The site on this target, an AsnC/Lrp ligand binding domain-containing protein from Nitrososphaerota, is mostly polar. Glutamates and glutamines line one helix, an aspartate sits in a neighboring loop, and hydrophobic surface is scarce. A binder has to replace the water around these groups with hydrogen bonds of its own. All structures and outcomes here are computed, and none is measured.

Target: MPTAYVMIACDYGQEEQVLEELKAIDRVIEARGTEGHYDIVAEIESKTIDEINTTVSEKIRRIDGVRSTLILLAQC

Starting antibody Fv: VH: EVQLLESGGGLVQPGGSLRLSCAASGFDIGYQTMSWVRQAPGKGLEWVSAIDGKEDGIYYADSVKGRFTISRDNSKNTLYLQMNSLRAEDTAVYYCAKAMSLLLAFFFWGQGTLVTVSS VL: DIQMTQSPSSLSASVGDRVTITCRASQSIDSYLNWYQQKPGKAPKLLIYAAKKLKSGVPSRFSGSGSGTDFTLTISSLQPEDFATYYCQQSYDNTWTFGQGTKVEIK

A model of the two together, with the target as the first chain:
């Protein structure tokens, strides 16, 4: 199954709530805080790459406090 | 650290008006789903009003519709509840809450401010 | 509005008991059901969201189950600090209705 790592930058003070909301998304396997330009990395596994993109655009990016995302597709 | 601090509660006569404030710190209040929830003394929780973080949807419980107005001022990082035509049954502790955007669960709560409506 | 009915209104139990609280919605709310704990004089705090997901930091003795209209909060082994009132709340629509609460008293 395709896997991606999504780097997530959060608005000021939103990291804890965004992290919790990410864990509630069915296709999100794990989410962890990071340091640097991005605040969170989420591991997503789905049946297709299109489903990964839809999860990011329709769920992750709709979370209040998500400023930007970067999708890194894992190589098989 | 996220904090929500309500203020502006007090004693008011029936028919009177009062404005509650909820000062937010540790995050920017703009584009956040925020809510007021009240609890009459010795009673359960009652949702009052919410302002949607995206698209600025504004919602009221039927019991307060037409009398209460929710708003926010991003420059002051503050949520407001304007309460008009107050009734004895509006007596309660009023909580400010920040909701999770996808699940709309109230994730952060303030400590509350007491509003007493009596002659 | 979607009405939320909790049962029982109150209960007494001993430390170590299994406690079950139910919540019924007047229409299907899928899994958009949240549980809160409130201790006297304190603001509520979120325990469970999406019917069965534990908020980070909540002890594993708490669990949630159900979907549609019937939901259950379970405390597998009641502790002295679990004395509180518990509320369910639907987040399916834009009315955010709470149940009337269940007071849990320690014998």
């Amino acid at each position: 199954m395709p896997t991606a790592y999504v780097m997530i930058a959060c608005d000021y003070g939103q990291e804890e709530q965004v992290l919790e909301e990410l864990k509630a998304i069915d296709r999100v396997i794990e989410a962890r805080g990071t340091e640097g330009h991005y605040d969170i990395v989420a591991e997503i596994e789905s049946k297709t790459i299109d489903e990964i993109n839809t999860t990011v655009s329709e769920k992750i990016r709709r979370i209040d406090g998500v400023r930007s995302t970067l999708i890194l597709l894992a190589q098989c | 650290e996220v904090q929500l601090l309500e203020s502006g509660g007090g004693l008011v006569q029936p028919g009177g008006s009062l404005r509650l404030s909820c000062a937010a710190s540790g995050f920017d209040i703009g584009y956040q789903t925020m809510s007021w929830v009240r609890q009459a003394p010795g009673k359960g929780l009652e949702w009052v009003s919410a302002i949607d973080g995206k698209e600025d949807g504004i919602y009221y419980a039927d019991s307060v519709k037409g009398r209460f107005t929710i708003s926010r001022d991003n420059s002051k990082n503050t949520l407001y509840l304007q309460m008009n035509s107050l009734r004895a049954e509006d007596t309660a502790v009023y909580y400010c809450a920040k909701a999770m955007s996808l699940l709309l669960a109230f994730f952060f709560w303030g400590q509350g401010t007491l509003v007493t409506v009596s002659s | 509005d979607i009405q939320m009915t909790q049962s029982p209104s109150s209960l007494s139990a001993s430390v170590g008991d299994r406690v079950t609280i139910t919540c019924r919605a007047s229409q299907s709310i899928d899994s958009y059901l949240n549980w809160y704990q409130q201790k006297p004089g304190k603001a509520p705090k979120l325990l469970i969201y999406a019917a069965k997901k534990l908020k980070s930091g909540v002890p594993s003795r708490f669990s949630g189950s159900g979907s549609g209209t019937d939901f259950t909060l379970t405390i597998s082994s009641l502790q002295p600090e679990d004395f509180a009132t518990y509320y369910c709340q639907q987040s399916y629509d834009n009315t955010w209705t709470f149940g009337q609460g269940t007071k849990v008293e320690i014998k």

Numbering runs sequentially along each chain. At the start, heavy-chain CDR-H3 lies along target Q17, E20 and E21, heavy-chain T33 holds target D64, and light-chain Y49 and S56 hydrogen-bond to target E20.

Round one makes heavy-chain A99V in CDR-H3, where the alanine backbone hydrogen-bonds to target Q17. With A99V, the binder appears in the model to bind more tightly, and this becomes the baseline. The backbone bond persists, and heavy-chain M100 now also rests against Q17. The branched valine may steady the loop, helping through its neighbor.

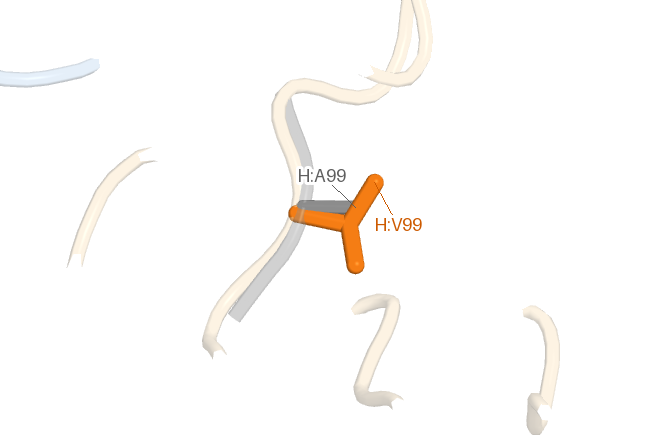
Heavy-chain A99V, with no target residue near enough to draw; close-ups show old side chains in gray, new ones in orange and target residues in blue. Dashes in these pictures mark polar contacts in a single prediction; a bond that most other predictions lack is treated as absent in the text.

Round two makes light-chain T95L at a CDR-L3 position with no lasting target contact. The prediction is that it probably leaves binding about as tight, so the baseline stays. Leucine does not reach the target either.

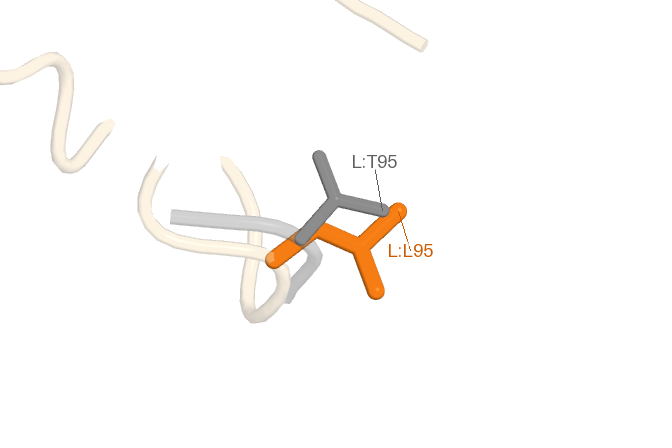
Light-chain T95L, with no target residue in range.

Round three combines heavy-chain G26N/T33V/L103R/F107G. G26 grazes target Y12 and G13, T33 hydrogen-bonds to D64, L103 lies on A24, and F107 covers E16, Q17 and E20. What happens to predicted binding is that it drops sharply, and the set is discarded. No reliable pose emerges. Losing the hydroxyl at 33 and the ring at 107 are plausible costs, but neither is isolated.

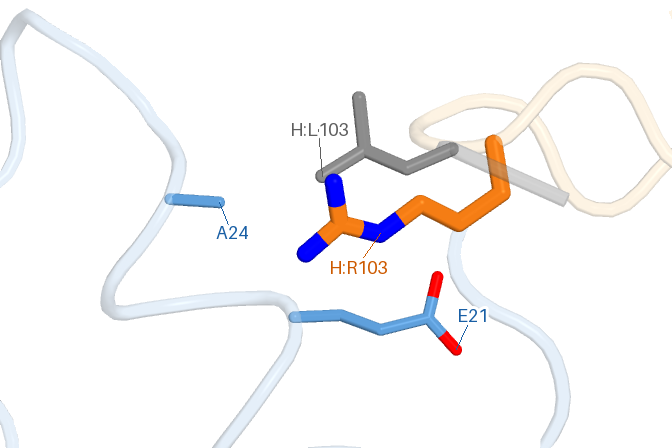
Heavy-chain L103R with target E21 and A24.

Round four makes heavy-chain F107Y alone, adding a hydroxyl to the ring over target E16, Q17 and E20. With it, the modelled binder appears to bind about as tightly, and the baseline is unchanged. Tyrosine keeps Q17 and E20, while both it and heavy-chain F108 lose E16. Either ring seems to serve.

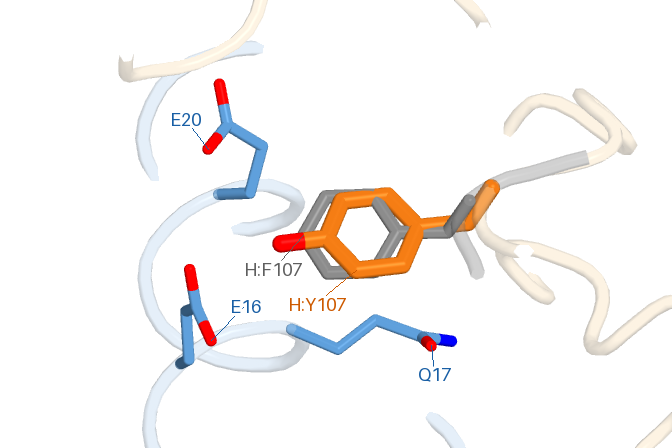
Heavy-chain F107Y with target E16, Q17 and E20.

Round five joins heavy-chain D28S/Q32T/F107Y with light-chain A50V. In CDR-H1, D28 brushes target Y12 and Q14, and Q32 brushes Q14, D64 and G65. F107 covers the helix as before, and A50 has no regular contact. Probably, the set leaves the binder binding more tightly, as predicted, and it becomes the baseline.

T32 now hydrogen-bonds to target Q14 and Y107 to E20, while S28 only skims Q14 and V50 skims A24. Heavy-chain L103 gains packing and a backbone bond with E21, though heavy-chain F108 loses E16 and light-chain S56 gives up a bond to E20. Since F107Y alone changes little, the other substitutions likely contribute, perhaps through the bond to Q14 or the removal of negative charge near an acidic site.

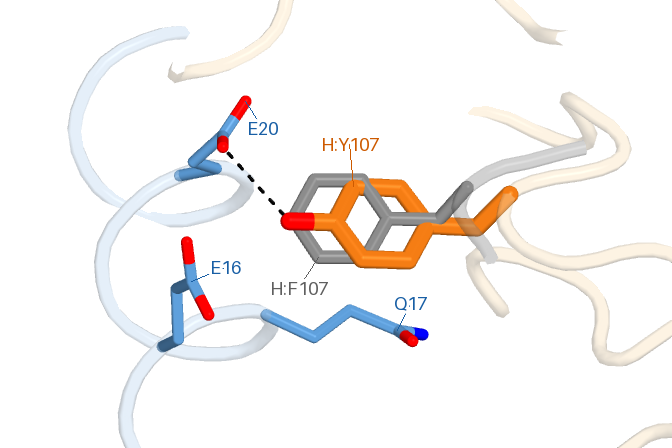
Heavy-chain F107Y beside target E16, Q17 and E20.

Round six makes light-chain K53H in CDR-L2, where lysine lightly touches target K23 and A24. Predicted binding goes up, and H53 joins the baseline. Histidine settles against A24. A compact ring probably suits this small nonpolar spot, and removing a positive charge near K23 may help too.

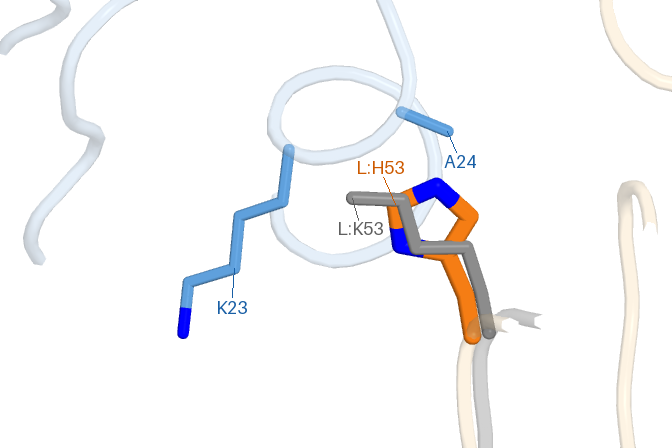
Light-chain K53H with target K23 and A24.

Round seven pairs heavy-chain Y31G with light-chain V50A/W96S. Y31 grazes target D64, and the other two make no consistent contact in this baseline. With these, the model appears to favor tighter binding, and all three carry forward, returning position 50 to alanine. G31 skims D64 and G65, A50 skims A24, and S96 stays clear. Heavy-chain S101 gains a hydrogen bond to E21. Shedding bulk may let the loops settle, but the contacts do not say which substitution matters.

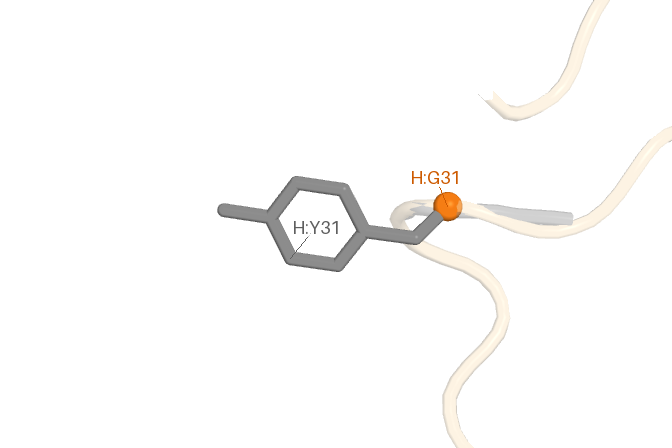
Heavy-chain Y31G, with no target residue near enough to show.

Round eight makes heavy-chain T32Q/T33S/K54R/L103F. T32 bonds to target Q14, T33 bonds to D64, and L103 lies on A24. K54, in CDR-H2, rests against R62 and D64 and bonds to the V66 backbone. Probably, the set weakens modelled binding, and it is dropped.

Q32 and S33 preserve their hydrogen bonds, and F103 covers E21 and A24. R54, however, loses the lysine's contacts and puts its positive charge near target R62, while light-chain Y49 loses a bond to E20. Repulsion is a reasonable suspect, though it is not tested alone.

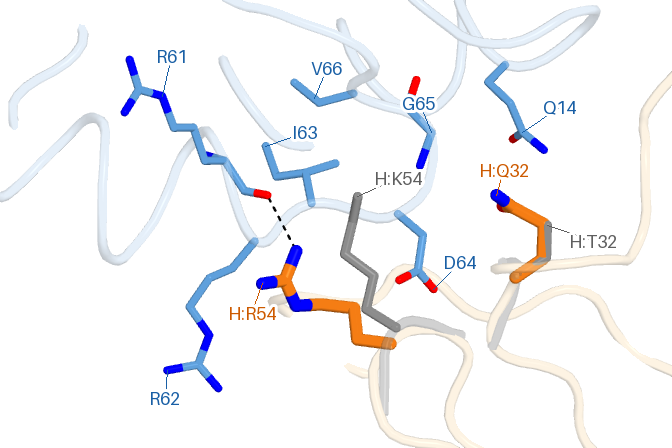
Heavy-chain K54R and T32Q with target Q14 and the stretch from R61 to V66.

Round nine makes light-chain S31T in CDR-L1, at a serine with no stable target contact. Computed binding stays roughly put, as does the baseline. The added methyl finds nothing on the target to touch.

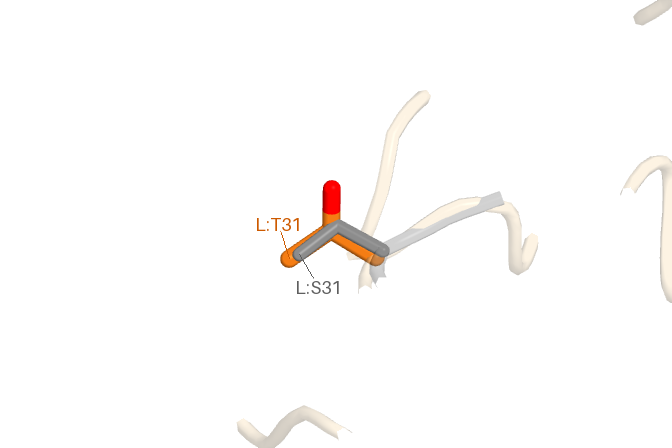
Light-chain S31T, with no target residue close by.

Round ten makes heavy-chain Y107V, replacing a ring that covers target Q17 and E20 and hydrogen-bonds to E20. With Y107V, the binder appears in the model to bind less tightly, so tyrosine stays. Valine only just reaches Q17, and light-chain Y49 loses a bond to E20. Light-chain K55 gains a salt bridge with E20, apparently too little compensation. The position seems to need a broad side chain that spans the helix surface.

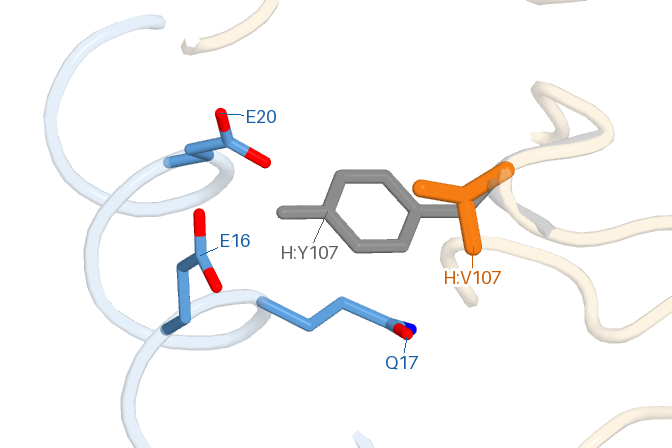
Heavy-chain Y107V with target E16, Q17 and E20.

Round eleven combines heavy-chain G57N with light-chain S31T/N94D, at positions without sustained target contact. Probably, this leaves predicted binding about where it is, and the baseline is retained. The replacements also stay off the target, which likely explains the indifference.

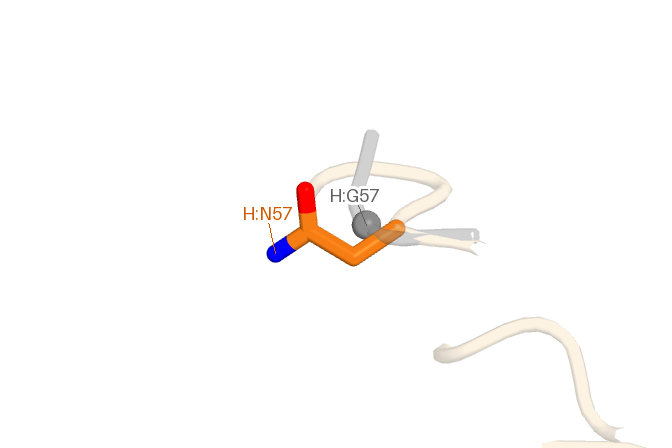
Heavy-chain G57N, with no target residue within drawing range.

Round twelve makes heavy-chain S28T/T32L/T33S/Y107F. S28 brushes target Y12 and Q14, T32 bonds to Q14, T33 bonds to D64, and Y107 covers Q17 and E20 while bonding to E20. Predicted binding goes far down, and the set is not kept.

T28 and S33 keep much the same contacts. F107 gives up the E20 bond but reaches E16, and heavy-chain K98 gains packing on Q17. L32 presses against Q14 and D64 with no hydrogen bond to offer. Covering those polar groups with hydrocarbon could be costly, although the substitutions are confounded.

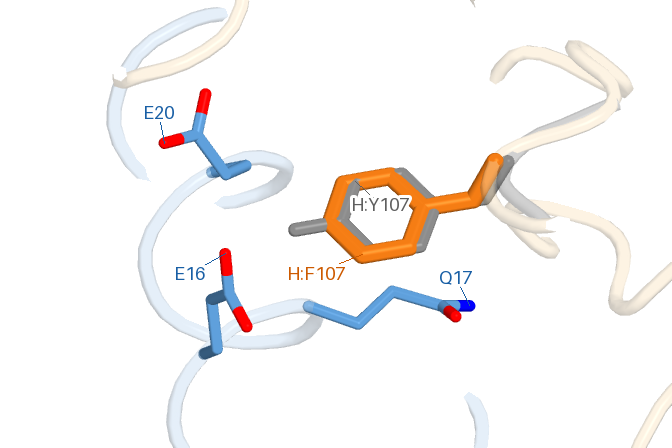
Heavy-chain Y107F with target E16, Q17 and E20.

Round thirteen makes heavy-chain Y107F alone, removing the hydroxyl that bonds to target E20. With it, modelled binding appears about as tight, and the baseline keeps tyrosine. Phenylalanine covers E16, Q17 and E20, and heavy-chain K98 again leans on Q17. The ring seems to matter more than its hydroxyl, which points to the CDR-H1 substitutions as the likely cost in round twelve.

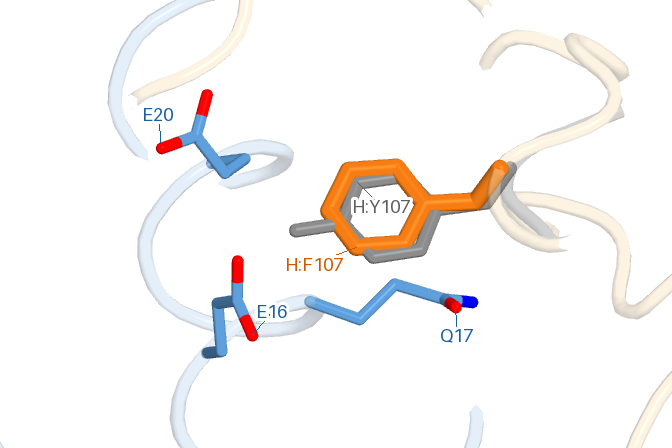
Heavy-chain Y107F next to target E16, Q17 and E20.

Round fourteen combines heavy-chain T32Q/V99L/S101Y with light-chain Y49W. T32 bonds to target Q14, the V99 backbone to Q17, and S101 to E21 and the D64 backbone. Y49, a framework residue, bonds to E20 and lies over E20 and A24. Probably, the set leaves the binder binding far less tightly in the prediction, and it is set aside. No dependable pose results. Every replacement is larger, and tyrosine may not fit between E21 and D64, but no single cause is established.

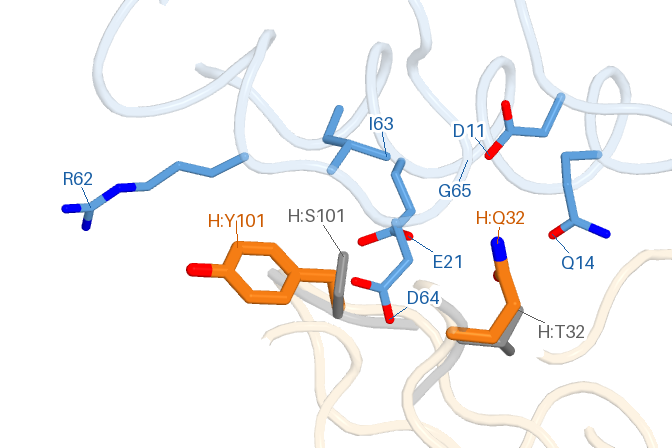
Heavy-chain S101Y and T32Q with target D11, Q14, E21 and R62 through G65.

Round fifteen makes light-chain D30G, at a CDR-L1 aspartate with no persistent target contact. Expected binding stays about put, and the baseline stands. Glycine makes no contact either, so this charge is probably too remote to matter.

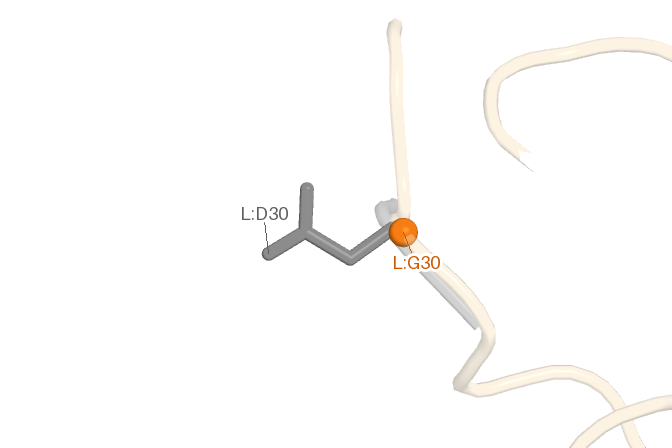
Light-chain D30G, with no target residue nearby.

Round sixteen combines heavy-chain F27L/K98D/L102F with light-chain H53D. F27 rests on target G13, K98 bonds to Q14 and Q17, and H53 lies on A24. L102 touches I25, K59 and I63, and its backbone bonds to E21. With these, the binder appears in the model to bind far less tightly, and the baseline stays. The variant has no trustworthy pose. New aspartates facing an acidic helix may be repelled, and phenylalanine may crowd the leucine's niche, but these effects cannot be separated.

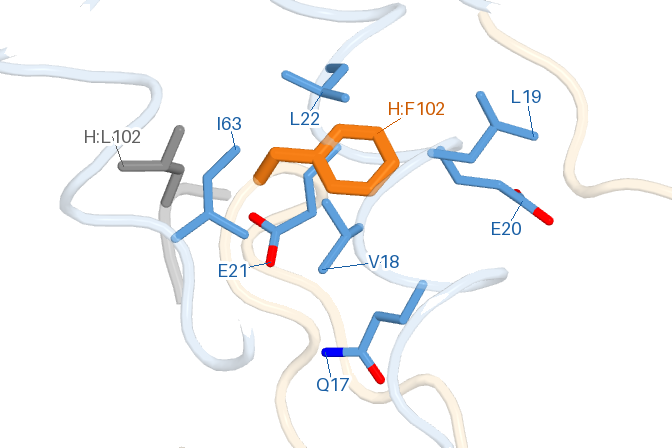
Heavy-chain L102F, overlaid on the baseline pose, with target Q17 through L22 and I63.

The best design is the baseline from round seven, carrying heavy-chain D28S/Y31G/Q32T/A99V/F107Y and light-chain K53H/W96S. It is predicted to bind far better than the start, with a confidently modelled interface.

Final sequence: VH: EVQLLESGGGLVQPGGSLRLSCAASGFSIGGTTMSWVRQAPGKGLEWVSAIDGKEDGIYYADSVKGRFTISRDNSKNTLYLQMNSLRAEDTAVYYCAKVMSLLLAFYFWGQGTLVTVSS VL: DIQMTQSPSSLSASVGDRVTITCRASQSIDSYLNWYQQKPGKAPKLLIYAAKHLKSGVPSRFSGSGSGTDFTLTISSLQPEDFATYYCQQSYDNTSTFGQGTKVEIK

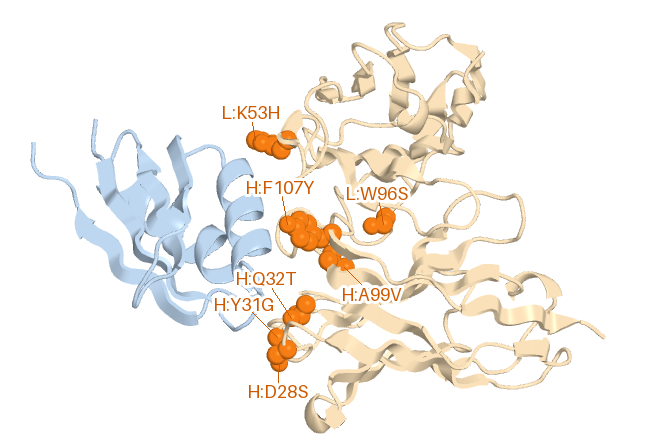
The final complex, with the target in pale blue, the binder in pale orange and side chains that differ from the start as orange spheres.

The predictions favor a binder that meets this target's polar groups with well-placed hydrogen bonds. Heavy-chain T32 and K98 serve target Q14, K98 also holds Q17, and the small hydroxyl residues T33 and S101 serve D64 and E21. Heavy-chain K54 reaches the V66 backbone, and light-chain Y49 and S56 engage E20. Nonpolar cover comes from heavy-chain F27 on G13, M100 along the helix, L102 on I25 and I63, and L103 on A24.

Single substitutions give the firmest guidance: valine over alanine at heavy-chain 99, either phenylalanine or tyrosine over valine at heavy-chain 107, and histidine over lysine at light-chain 53. Grouped substitutions suggest, less surely, avoiding leucine at heavy-chain 32, extra bulk at heavy-chain 101, arginine beside target R62, and new acidic residues facing the helix. The changes tried at light-chain 30, 31, 94 and 95, away from the target, offer no predicted gain.